The target was a ribosomal protein eL8/eL30/eS12/Gadd45 domain-containing protein from the FCB group.

Target sequence: MALLGIARRAGAVASGTGSTRRALKEGRARLVLFAQDASETQRDKVMKLLVHGRTPRAIVGTREALGLAVGSAPVSAVAVTDKELAKELIARLAVKSAIPVANGSRR

Starting nanobody, numbered sequentially along the chain: QVQLVETGGGSVQAGDSLTLSCAASERNLDDYVMGWYRQVPGKEREPVAALVVSSGTANYADSVEGRFTISRDNAKNTMYLRMSSLKPEDTAVYYCAAYDLSAPDLTLPYWGQGTQVTVSS

The structures and binding changes were predictions, based on a model's assessment of each variant's interface, and none was measured.

## Trial 1: V52R

Binder V52, in CDR2, rested against target K87 and E88. The prediction for V52R was that binding fell sharply. The variant could not be placed reliably on the target, so its contacts were unknown. Arginine may have been too long for the space, and its charge may have repelled target K87. The starting design remained the template.

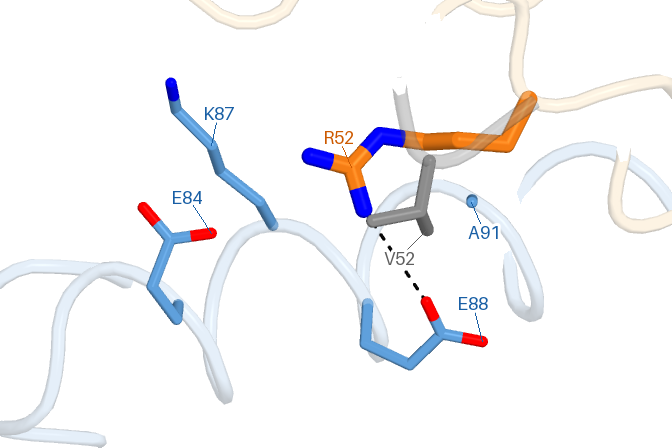
V52R near target E84, K87, E88 and A91, with the old side chain in gray, the new one in orange and target residues in blue. In every panel, a dashed line is a polar contact in that particular model; the text goes by what most predictions agree on, which may be fewer bonds.

## Trial 2: L101T and A103S

In the binder's CDR3, L101 lay against target K87 and I90, while A103 had no consistent partner. With these two substitutions, the modelled complex strengthened. Binder T101 kept both of leucine's contacts, S103 grazed target R54 and P56, and binder Y99 reached target V101. Small polar side chains may have suited these partly charged surroundings, but neither substitution was tested alone. Both entered the template.

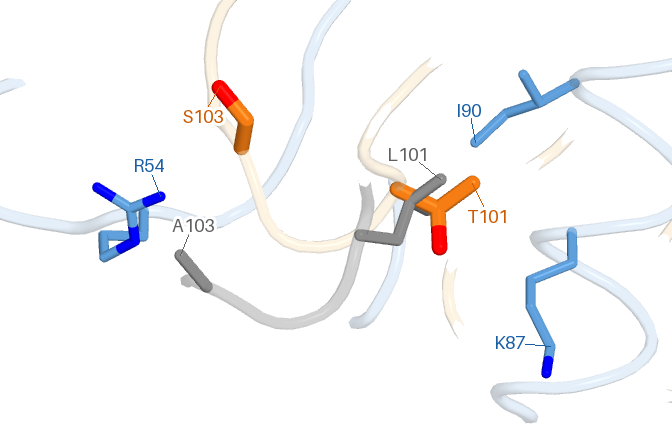
L101T and A103S near target R54, K87 and I90, with the old binder laid onto the new pose.

## Trial 3: S102A

Binder S102, in CDR3, made a backbone hydrogen bond to target R54. Once S102A was in the sequence, predicted affinity was essentially unchanged. Alanine kept that bond, which needed no side chain, suggesting that the serine hydroxyl had contributed little. The template retained serine.

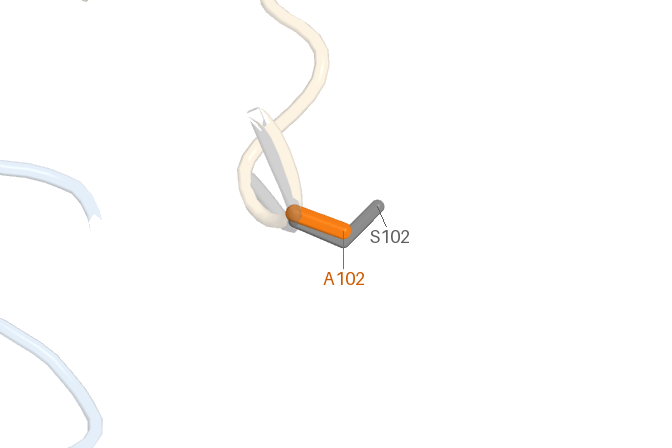
S102A, with no target residue close enough to be drawn.

## Trial 4: T107G

Binder T107, in CDR3, leaned on target P100 and shared a backbone-to-backbone hydrogen bond with target A102. In the model, T107G rendered the binder less sticky toward the target. Both contacts gave way to a faint touch on target V101. Glycine offered no side chain for packing, and its flexibility probably loosened the backbone pairing. It was not kept.

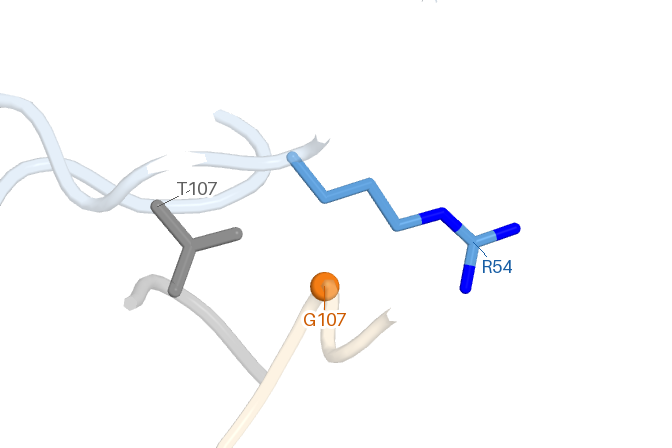
T107G and target R54, with the old binder laid onto the new pose.

## Trial 5: L108V

Binder L108, in CDR3, only brushed target A102. When L108V was evaluated, the variant was predicted to bind about as tightly as the template. Valine settled against target R106 instead, apparently trading one minor contact for another. The template stayed as it was.

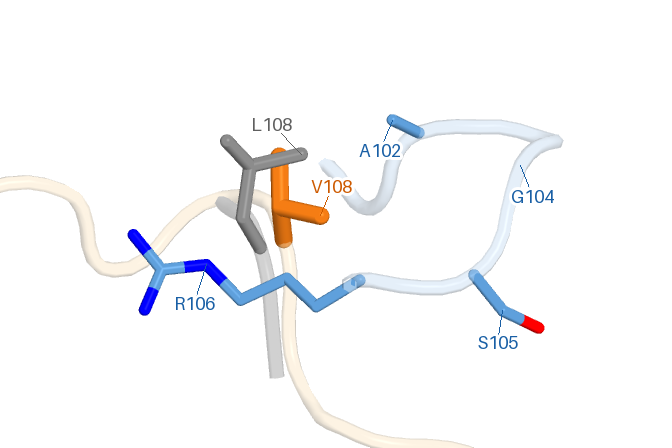
L108V near target A102, G104, S105 and R106.

## Trial 6: D31V

Binder D31, in CDR1, formed a salt bridge with target K83. The computed call for D31V was that binding stayed roughly flat. Valine lost the bridge and just reached target K87, while binder V33 gained contact with target I90. Either the bridge was worth little or the new packing offset its loss. Aspartate was retained.

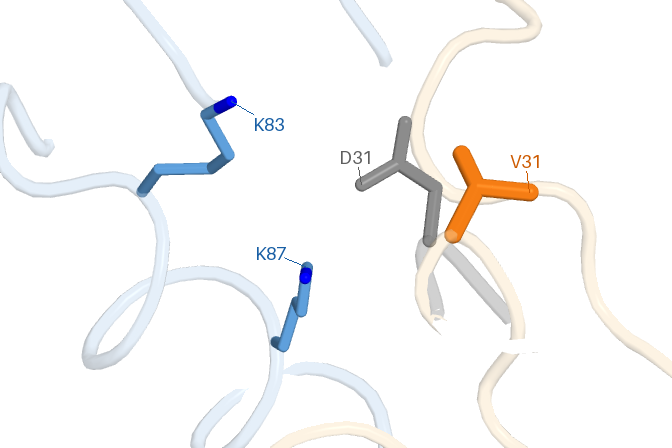
D31V beside target K83 and K87.

## Trial 7: P104Y

Binder P104, in CDR3, sat against target R54. With P104Y, the predicted complex held together much as before. Tyrosine contacted target R54 and R57, and its backbone paired with that of R54. Binder W111 also gained a hydrogen bond to the backbone of target G104. The contacts did not explain why these additions brought no benefit, and proline stayed.

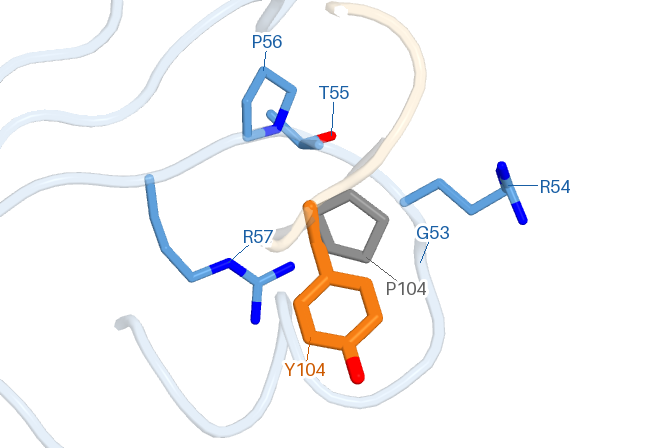
P104Y alongside target residues G53 through R57.

## Trial 8: S103R

Binder S103 made only glancing contact with target R54 and P56. With S103R in place, expected affinity was about the same. The arginine brought a positive charge close to target R54, but two long, flexible side chains may have left room for solvent to soften the repulsion. The substitution was not carried forward.

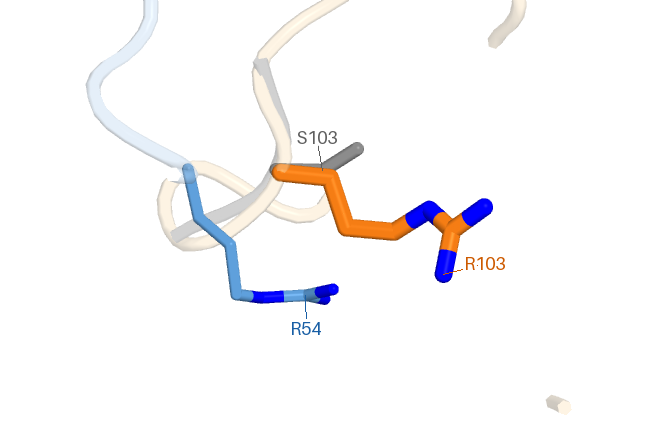
S103R next to target R54.

## Trial 9: S102N

Binder S102 still engaged the target only through its backbone bond to R54. S102N made the modelled binder adhere more strongly. Asparagine preserved that bond and added a hydrogen bond to target K83. Binder T101 also began to hydrogen-bond with K83, through both backbone and side chain, while binder D31 lost its salt bridge to that lysine.

Since alanine had performed like serine here, the gain plausibly came from the longer amide reaching a partner that neither small residue engaged. S102N joined the template.

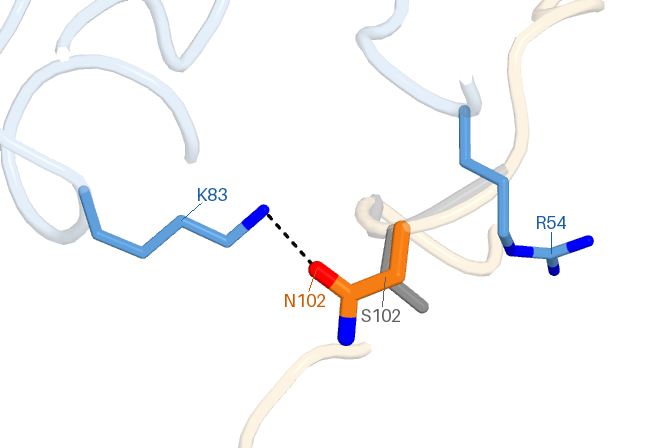
S102N with target R54 and K83.

## Trial 10: T57S

Binder T57, in CDR2, lightly touched target E88. T57S gave a variant expected to bind about as well as the template. Serine hydrogen-bonded to E88, and binder V33 met target I90. The new bond may simply have replaced bonds to water, for little net gain. Threonine was kept.

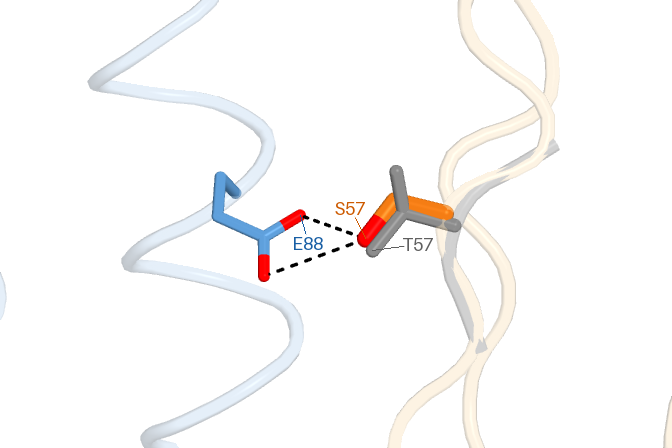
T57S beside target E88.

## Trial 11: T107R

Binder T107 still lay on target P100 and paired with the backbone of target A102. For T107R, the prediction was little change in binding. Arginine maintained both interactions, while binder V33 and W111 picked up target I90 and S105, respectively. A very different side chain thus seemed acceptable as long as the backbone pairing survived. The template was unchanged.

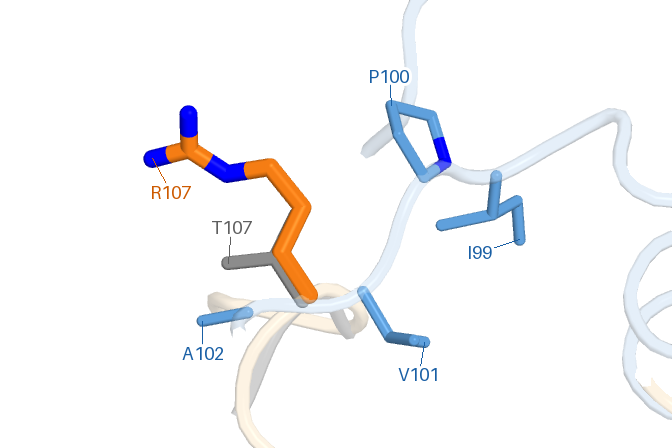
T107R near target I99, P100, V101 and A102.

## Trial 12: V52F and T101I

Binder V52 contacted target K87 and E88, while binder T101 hydrogen-bonded to target K83 and lay against K87 and I90. Owing to this pair of substitutions, the computed complex weakened greatly. No dependable binding arrangement emerged. Phenylalanine may have crowded the target helix, and isoleucine lacked the hydroxyl that had bonded to K83, but the two effects could not be separated. Neither substitution was kept.

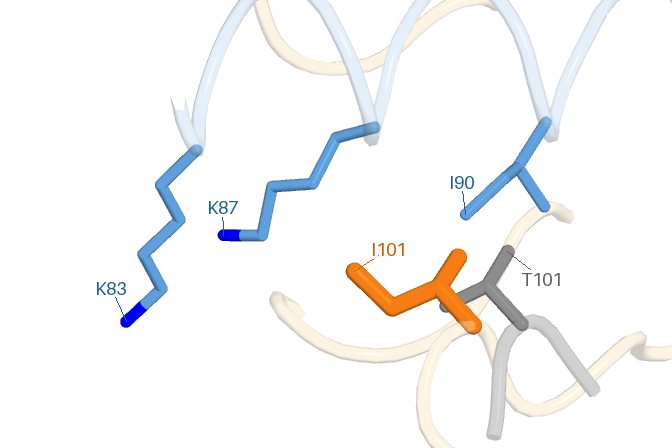
T101I near target K83, K87 and I90.

## Trial 13: V52M

Binder V52, seated against target K87 and E88, was replaced on its own. Once V52M was introduced, predicted affinity was far lower. Methionine touched the same two residues, but the surrounding interface shifted. Binder D30 lost its backbone bond to target K87, and binder P47 and A50 came away from target A94 and A91, respectively.

New hydrogen bonds from binder Y37, S55 and P104 to target A94, E88 and R57 did not compensate. As with arginine, and possibly phenylalanine, a side chain larger than valine probably kept the binder from sitting properly on the helix. Valine stayed.

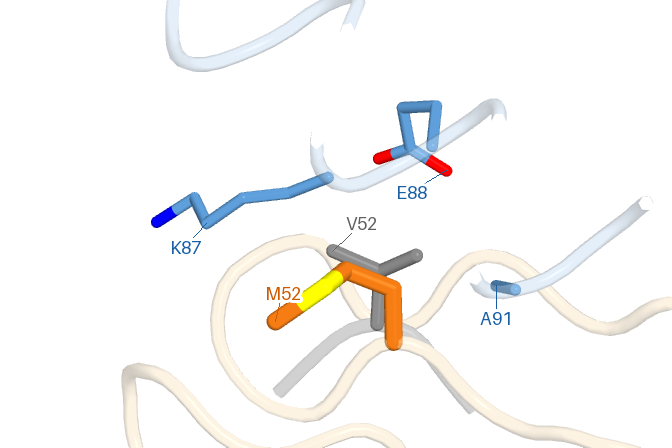
V52M near target K87, E88 and A91.

## Trial 14: T107L

Binder T107 had kept its contact with target P100 and its backbone bond with target A102. T107L left the binder with a weaker predicted hold on the target. Leucine spread across target I99, P100, V101 and A102, but the backbone bond disappeared. Binder P109 also lost target V101, although binder V33 gained target I90.

Glycine and leucine had both lost the bond and fared worse, whereas arginine had kept it and held level. The backbone pairing therefore appeared to matter more than extra hydrophobic contact. The template kept threonine.

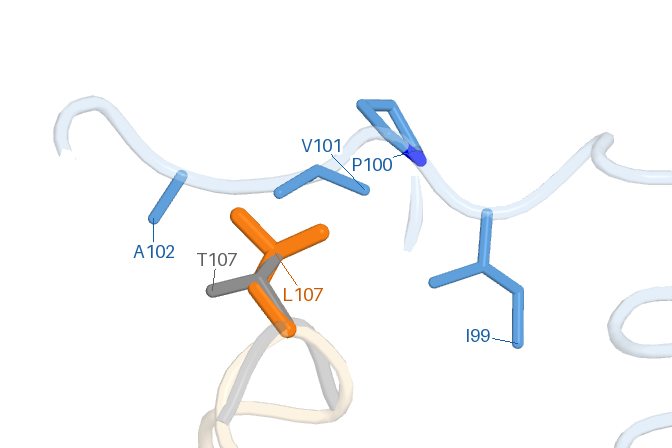
T107L near target I99, P100, V101 and A102.

## Trial 15: D31I

In this template, binder D31 formed its salt bridge with target K87. Evaluation of D31I gave a binder modelled as about equally tight. Isoleucine found no lasting partner, and binder V33 again gained target I90. Together with D31V, this suggested that the negative charge was dispensable, though a hydrophobic replacement offered no advantage. Aspartate remained.

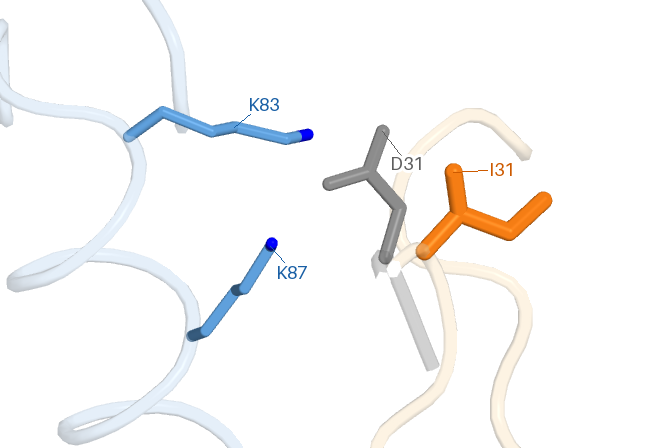
D31I beside target K83 and K87.

## Trial 16: Y99I

Binder Y99, in CDR3, rested on target A94 and V101. The call for Y99I was that predicted binding rose. Isoleucine made only light contact with target I90 and A94, so its own contacts did not account for the gain. Removing the bulky ring may have let neighbouring residues settle more favorably. Y99I entered the template.

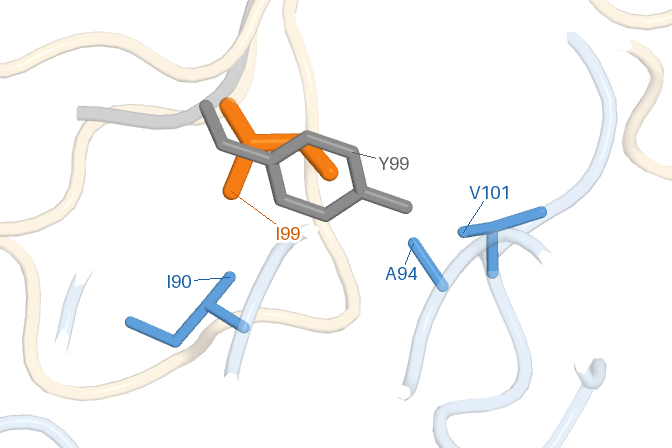
Y99I near target I90, A94 and V101.

## The final design

The best design carried Y99I, L101T, S102N and A103S, all in CDR3. It was predicted to bind far better than the starting nanobody, and its interface was modelled with confidence.

Final sequence: QVQLVETGGGSVQAGDSLTLSCAASERNLDDYVMGWYRQVPGKEREPVAALVVSSGTANYADSVEGRFTISRDNAKNTMYLRMSSLKPEDTAVYYCAAIDTNSPDLTLPYWGQGTQVTVSS

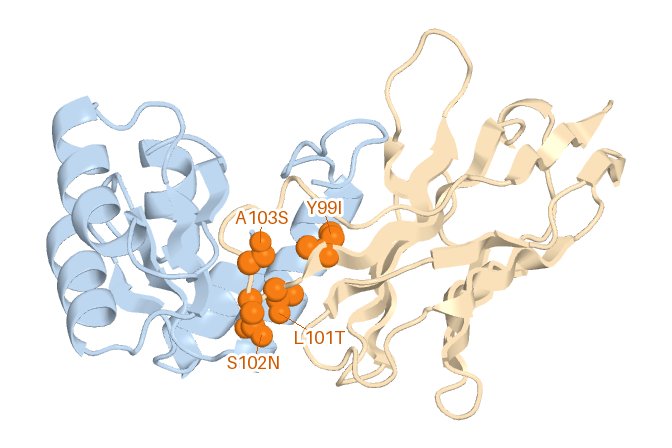
The whole final complex, with the target in pale blue, the binder in pale orange and side chains that differ from the start as orange spheres.

## What the predictions favored

The predictions favored a close fit along the target helix from K83 to K96. Compact binder residues V33, P47, A50 and V52 supplied packing, with hydrogen bonds from binder D30, S54 and N59 and a salt bridge from binder D62 to target K96. Of these positions, only 52 was varied. Every variant with a larger residue there fared far worse, making added bulk at that site the clearest thing to avoid.

In the binder's CDR3, the preferred residues were isoleucine over tyrosine at 99, and neutral polar side chains at 101 and 102 that could hydrogen-bond to target K83. Asparagine at 102 helped as a single substitution, whereas T101 and S103 were supported only as a pair.

Along the target loop from I99 to R106, binder Y37, P109 and W111 gathered around target V101. Binder position 107 appeared to need a residue that preserved backbone pairing with target A102, as threonine and arginine did and glycine and leucine did not.

Binder positions 31, 57, 103, 104 and 108 tolerated the single substitutions tried without benefiting from them. Extra contacts alone were a poor guide to predicted binding, which favored keeping the helix fit and backbone pairing intact while refining binder positions 99 to 103.